Designing a minibinder against a bacterial carbohydrate-binding domain

Our target came from a bacterial carbohydrate-binding domain-containing protein: MRAIISCSSDTGGGPRPLKYRVHRLAEAMPIDGNWDKPQWQKVAPLEIKNFMGEKPEHFPKAQAKVLYDDKYIYVIFRVEDQYVRAVAKEYHGEVWKDSCVEFFFTPGEDVSLGYFNLEVNCGGTALFHFQKIPRKDARSIDVADMEQIEIAHSLPKVVEPEITMPTTWTIEYRLPIGVLEKYGQVIRPAPGVVWRANFYKCGDDTSHPHWLTWSVIDKPEPDFHLPQFFGVLEFTQ

Our starting binder was a helical design of 74 residues: MTLEEYFREAERLIRQIDELAEERPGDEELRRMKRKFYAQIHQAKELGEDEAKRFLGELIRDMRELIARVRAES

The two are predicted to dock like this:
């Protein structure tokens, strides 16, 4: 393909956002990090397998599943990994430097509502912000509100020194919708509701850093704070 | 310099480091430094504007020093 020929070079193009259907959870489930429990068994995973720029040398297999009910969003991640670190152990610590899974979302279809970024290292330590303008107006979610997020992690809270052998790990949490409403406008999940979101896997201070995304981000350098590239969570029965 | 100009300069320099690393495929230290600089560019995108500018200023200095050192070894 010639580099100079494009039918829509200035007005369109770019990758189509991925879609994921989020089904309703009929009854509460324990948050225990068990990928194989009955409530998750029939849920199709999404794959966190896209990258920005050059394909990383370390390319872990990272998957997530999402369910919802009237009170919560439920998320589980499963990562088949090899270079595994968790040294951040305080809320809002530098978890992205560790082996980390991330859920960025606008709780509605219009990304101008702002977005939340929930970042959890493999030891279960969380950073959680809300912002409308990337890098300019981020607010940290208050610790009291963070404590309402139930998080399970299959690895110890601290993983140091770095594990350098094949290691599968999980992170599972339930996120109270009521917590989100303290910080921004939220279109509550219900059949037919759409949220914009992306899911990430990174590990900036591991020996083999990598930046993987579910929905494609059309940039050559790592940047997760790009709501225009968010995929679509389509809530259904 | 605006934050955008800091990012453009850092991105320009990392592409030069990409080229140097391609010219030296057996240089494991250079490849490791390249990965570190990519992680630092990502880290700068996680910071607030004023902190990001300070961080990028230092990163740009470090990348220029590496480039100069590698080219002098040629």
């Amino acid at each position: 393909m010639r580099a100079i020929i494009s039918c829509s070079s200035d007005t369109g193009g770019g990758p189509r956002p991925l879609k994921y259907r989020v089904h309703r959870l009929a009854e509460a489930m324990p948050i225990d990090g068990n990928w194989d429990k009955p409530q998750w068994q029939k849920v199709a995973p999404l794959e966190i397998k896209n990258f920005m720029g050059e394909k990383p040398e370390h390319f872990p297999k990272a998957q997530a599943k999402v369910l919802y009910d009237d009170k919560y969003i439920y998320v589980i991640f499963r990562v088949e990994d090899q270079y595994v670190r968790a040294v951040a152990k305080e809320y809002h610590g530098e978890v992205w430097k560790d082996s980390c899974v991330e859920f960025f979302f606008t709780p509605g279809e219009d990304v101008s509502l702002g977005y939340f970024n929930l970042e959890v290292n493999c030891g279960g330590t969380a950073l959680f912000h809300f912002q409308k303008i990337p890098r300019k107006d981020a607010r940290s979610i208050d610790v009291a509100d963070m404590e309402q997020i139930e998080i399970a992690h299959s690895l110890p809270k601290v993983v140091e020194p770095e594990i350098t052998m094949p290691t599968t790990w999980t992170i599972e949490y339930r996120l109270p919708i009521g917590v989100l409403e303290k910080y921004g406008q939220v279109i509550r999940p219900a059949p037919g509701v759409v949220w914009r979101a992306n899911f990430y896997k990174c590990g900036d201070d591991t020996s083999h850093p990598h930046w993987l995304t579910w929905s494609v981000i059309d940039k050559p350098e790592p940047d997760f704070h790009l709501p225009q590239f968010f995929g679509v969570l389509e809530f259904t029965q | 310099m605006t934050l955008e100009e800091y990012f453009r300069e850092a991105e320009r320099l990392i592409r030069q480091i990409d080229e140097l690393a391609e010219e030296r495929p057996g240089d494991e230290e250079l490849r490791r430094m390249k990965r570190k600089f990519y992680a630092q560019i990502h880290q700068a995108k996680e910071l607030g504007e004023d902190e990001a500018k300070r961080f990028l200023g230092e990163l740009i200095r470090d990348m220029r020093e590496l480039i100069a050192r590698v080219r002098a070894e040629s």

The site offered tryptophans W96 and W211 and prolines P209, P220 and P222, among acidic residues that included E54, E57, E119, D204, E221 and D223. The binder met it mainly with helix 2, whose H42 lay against target W96, W211, P222 and F224 and hydrogen-bonded to D204 and W211. All the structures and outcomes we will discuss were predicted by computation, and none was measured.

1. Applied to the starting design, our first incumbent, R31N was predicted to disfavor binding. Binder R31, on helix 2, had formed a salt bridge with target E57. With a short, neutral asparagine there, the model could not place the binder reliably, which suggested that the charge pair mattered. R31 stayed.

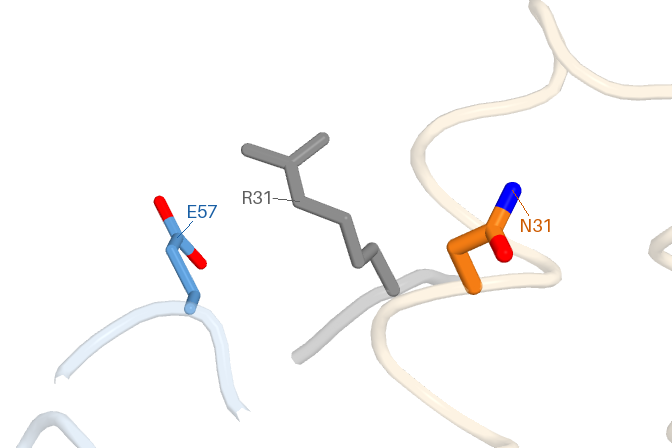
R31N is shown beside target E57, with the old side chain gray, the new one orange and target residues blue. The close-ups each come from a single predicted structure, whose polar contacts are dashed; the text counts only contacts that most of the models share.

2. K45F made for a looser binder in the prediction and was dropped. On helix 2, K45 had hydrogen-bonded to the backbone of target P222 and rested against D223. The mutant had no dependable structure to inspect, but phenylalanine cannot donate that hydrogen bond and probably suited this acidic loop poorly.

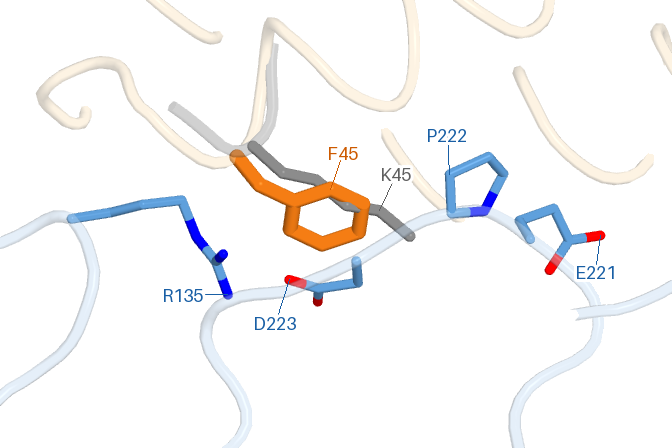
K45F is laid onto the earlier design's pose, near target R135, E221, P222 and D223.

3. From what the model said, A39L likely diminished binding, so alanine remained. Its methyl group, on helix 2, had nestled against target D204 and W211. Leucine left the docking uncertain, perhaps because it needed more room than that spot offered.

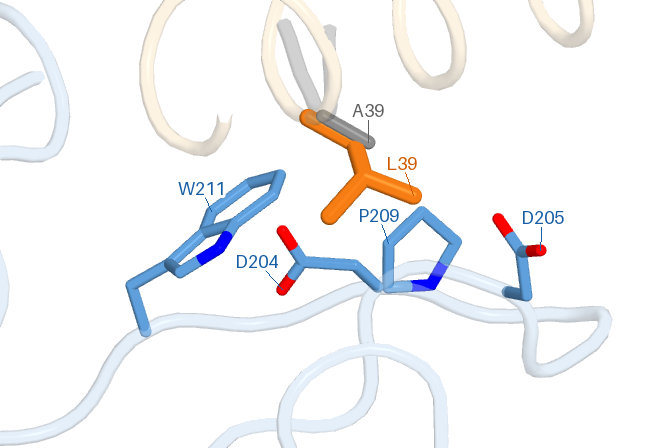
A39L is overlaid on the earlier design's pose, with target D204, D205, P209 and W211.

4. The R35M change seemed to help predicted binding, and this mutant became the incumbent. R35, on helix 2, had paired with target E57 and touched P209. Methionine gave up the salt bridge and lay against W211, while binder K45 lost its hydrogen bond to the target backbone. A flexible, nonpolar side chain on the tryptophan ring was apparently worth those losses.

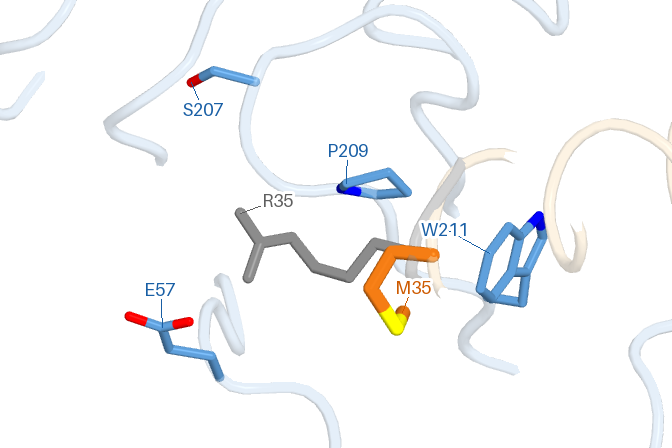
R35M appears with target E57, S207, P209 and W211.

5. A39V was a large predicted setback and was discarded. Where alanine had fitted against target D204 and W211, the branched valine gave no convincing complex. Both larger replacements had now fared worse, so we can infer that space here was tight.

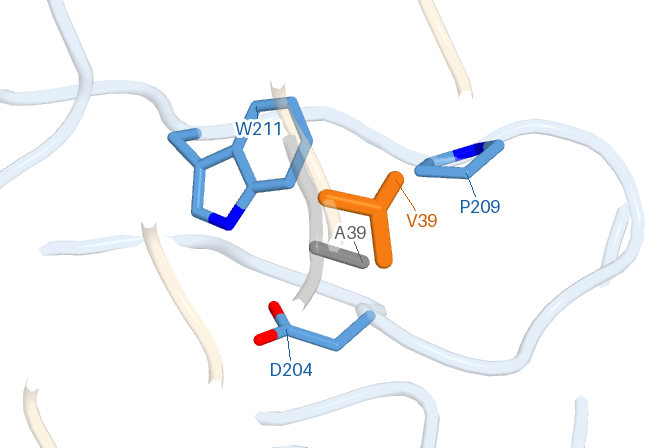
A39V is shown among target D204, P209 and W211.

6. The computed verdict on Q43E was reduced binding, and glutamine stayed. Binder Q43, on helix 2, had leaned on target W96, but the mutant's placement was unresolved. Glutamate is nearly the same shape, so the likelier trouble was its negative charge facing an acidic site.

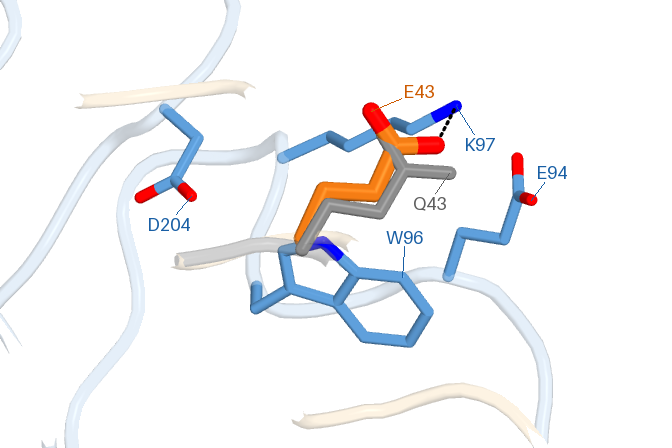
Q43E is drawn with target E94, W96, K97 and D204.

7. Applied to the incumbent, K45H favored binding in the model and was carried forward. By now the lysine touched target R135 and formed a salt bridge with D223. Histidine hydrogen-bonded to both, and binder I41 gained contact with target E221. Set beside the earlier phenylalanine, this suggested that a ring suited position 45 if it could make hydrogen bonds.

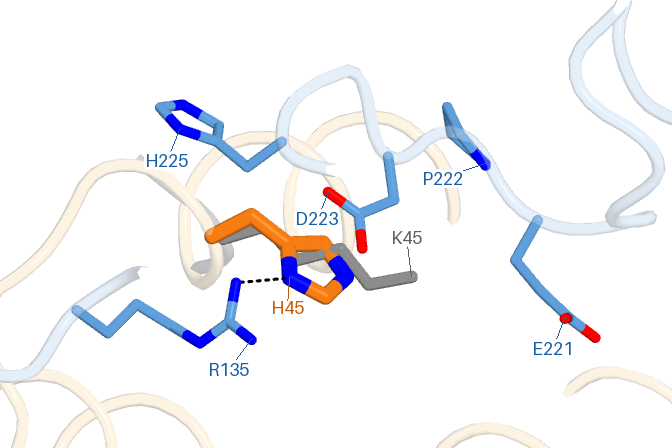
K45H appears with target R135, E221, P222, D223 and H225.

8. R31M was expected to make the binder far looser than the incumbent and was set aside. Methionine has much of arginine's length but cannot form its salt bridge with target E57, and again no reliable binding arrangement emerged. Both neutral replacements thus pointed to a need for the charge.

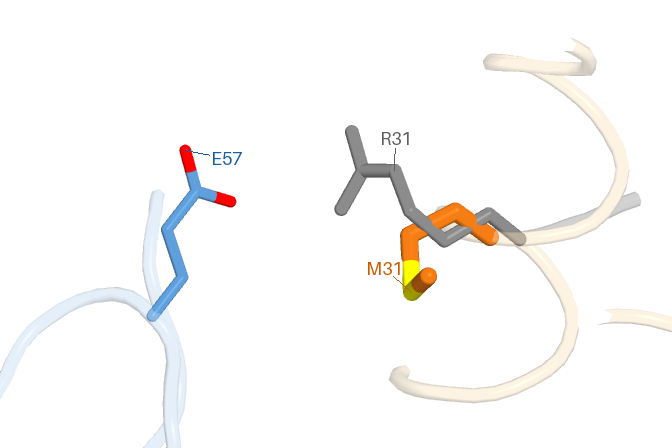
R31M is shown with target E57.

9. According to the model, I14L likely diminished binding, so isoleucine was retained. On helix 1, I14 had rested against target E221, whereas leucine made no consistent contact. These side chains differ only in branching, so shape probably decided the matter.

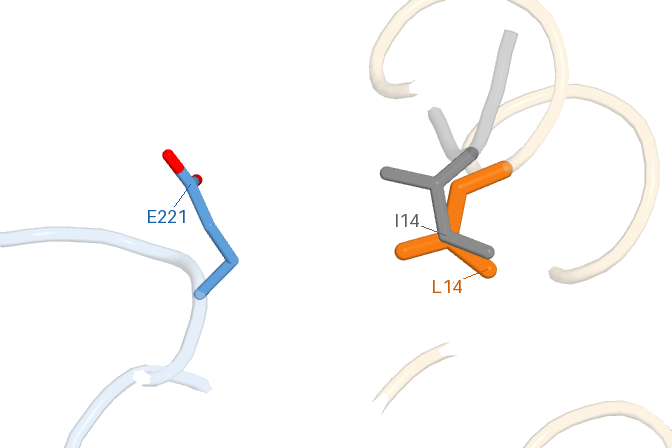
I14L is drawn beside target E221.

10. The E46R change seemed to help in the prediction, giving us a new incumbent. E46, on helix 2, had touched target W96 and hydrogen-bonded to H225, but it sat near the like charges of E102 and E119. Arginine kept the W96 contact and formed a salt bridge with E119. The H225 bond disappeared, as did binder Q43's contact with target W96 and those of binder F7 and E49 with target R135. Turning repulsion into attraction plausibly outweighed all that.

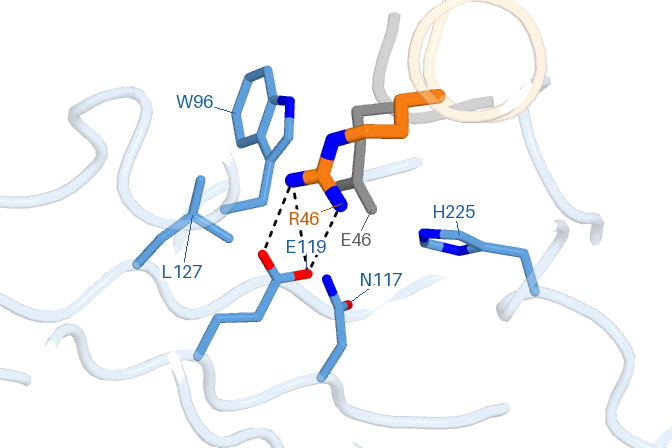
E46R appears among target W96, N117, E119, L127 and H225.

11. M35R, a return to the starting residue, was a major computed setback, and methionine stayed. M35 had been lying against target P209 and W211. Arginine recovered the E57 salt bridge and still touched P209, but it left W211. Binder Y38 and A39 also lost contact with target E221 and D204, respectively. Again, nonpolar packing seemed to count for more here than a charge pair.

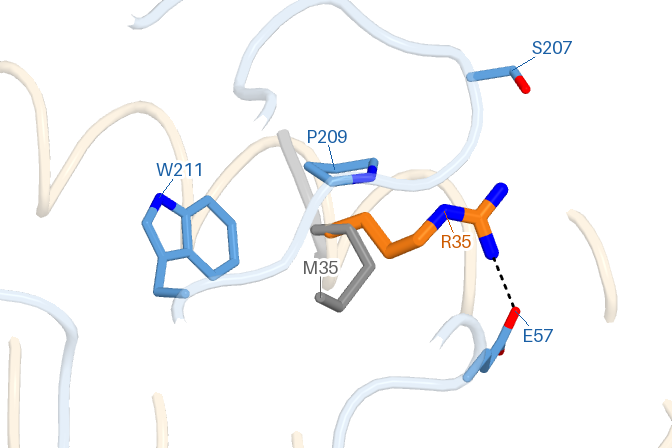
M35R is shown with target E57, S207, P209 and W211.

12. The model's verdict on E22R was essentially unchanged binding, so the incumbent stood. E22, on helix 1, had made no lasting target contact. Arginine formed a salt bridge with target E54, and binder D18 also came against E54. Perhaps crowding those acids offset the gain, or perhaps the new bridge was worth little.

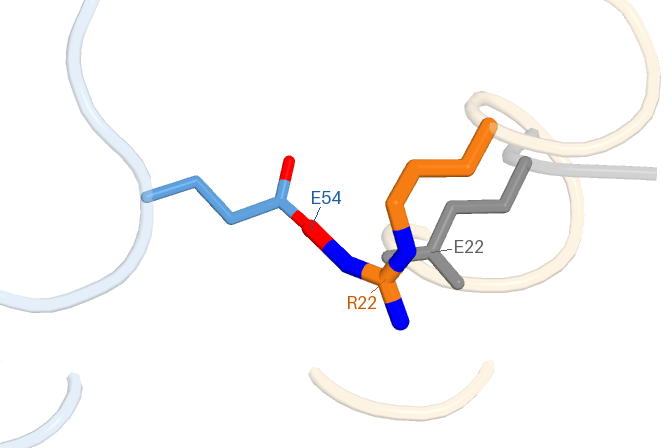
E22R is drawn with target E54.

13. Applied to the incumbent, R69K was about binding-neutral in the prediction and was not adopted. Neither arginine nor lysine engaged the target steadily from this position on helix 3, and the charge was preserved, so there was little reason to expect a difference.

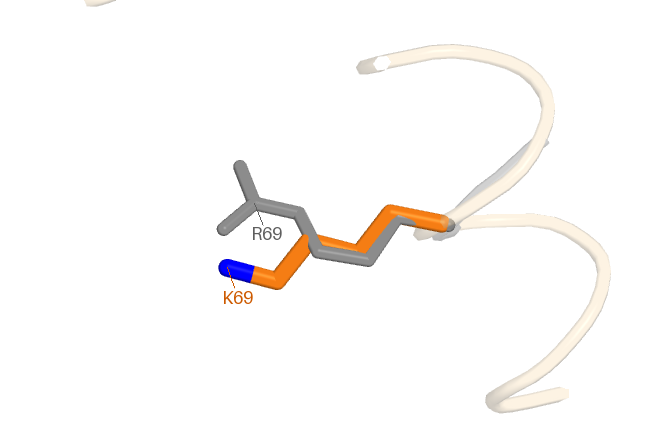
R69K is shown with no target residue close enough to draw.

14. Y38F yielded a far looser modelled binder, so tyrosine was kept. On helix 2, Y38 had pressed against target W211, E221 and P222. Removing just its hydroxyl left the model unsure where the binder sat. Those packing contacts do not explain why the hydroxyl mattered so much.

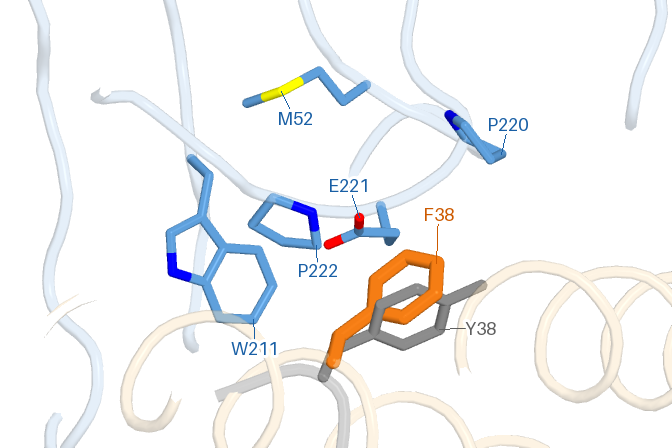
Y38F appears with target M52, W211, P220, E221 and P222.

15. From what the model said, E11L likely enhanced binding, and this mutant took over as incumbent. E11, on helix 1, had touched target P220 while holding its negative charge near E221. Leucine kept the proline contact without the repulsion, which probably explained the gain, even though binder Y38 lost touch with target E221.

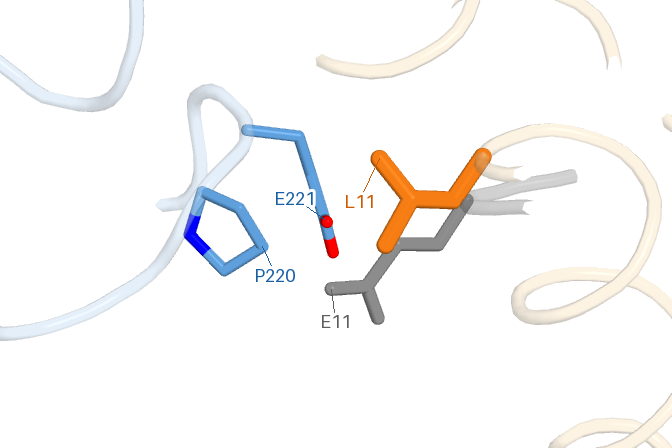
E11L is shown beside target P220 and E221.

16. The R46H change seemed to hurt predicted binding badly, and arginine remained. Histidine still lay against target W96, but the salt bridge with E119 was gone. Binder H45 also traded a hydrogen bond to target E221 for one to R135. Being shorter and mostly neutral, histidine presumably lacked the reach and charge to pair with E119.

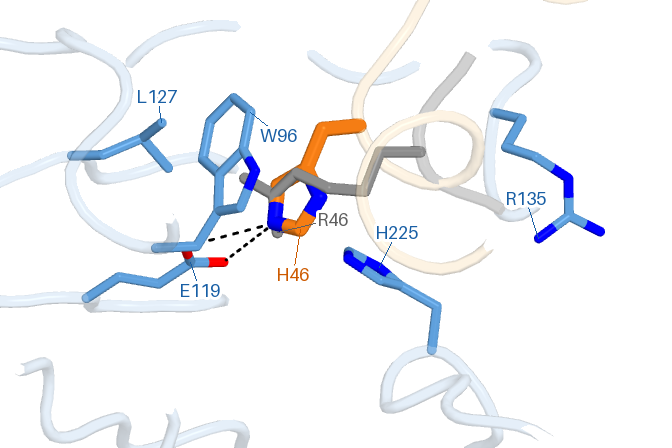
R46H is drawn with target W96, E119, L127, R135 and H225.

The best design carried E11L+R35M+K45H+E46R, had a confidently modelled interface, and was predicted to bind far better than the start: MTLEEYFREALRLIRQIDELAEERPGDEELRRMKMKFYAQIHQAHRLGEDEAKRFLGELIRDMRELIARVRAES

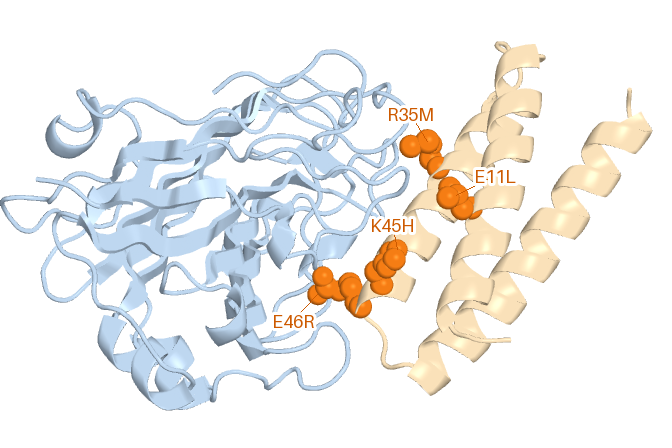
The whole final complex is shown with the target pale blue, the binder pale orange and the side chains changed by E11L+R35M+K45H+E46R as orange spheres.

So what did this target want from a binder? The predictions favored an interface carried by helix 2, with a flexible nonpolar methionine at 35, tyrosine at 38 and a small alanine at 39 gathered on target W211. Binder H42 remained central, touching both target tryptophans, although no mutant tested it.

Around that core, the predictions favored side chains that answered the target's acids: arginine at 31 for E57, arginine at 46 for E119, and a hydrogen-bonding histidine at 45 for E221 and D223. Binder K34 paired with target E54 but also went untested. On helix 1, the model preferred leucine at 11, against target P220, and isoleucine at 14.

The predictions argued against acids at binder positions 11, 43 and 46, extra bulk at 39, phenylalanine at 38 or 45, and loss of the positive charge at 31 or 46. Nor did they reward every salt bridge: the one at 22 added nothing evident, and at 35 they preferred packing against tryptophan.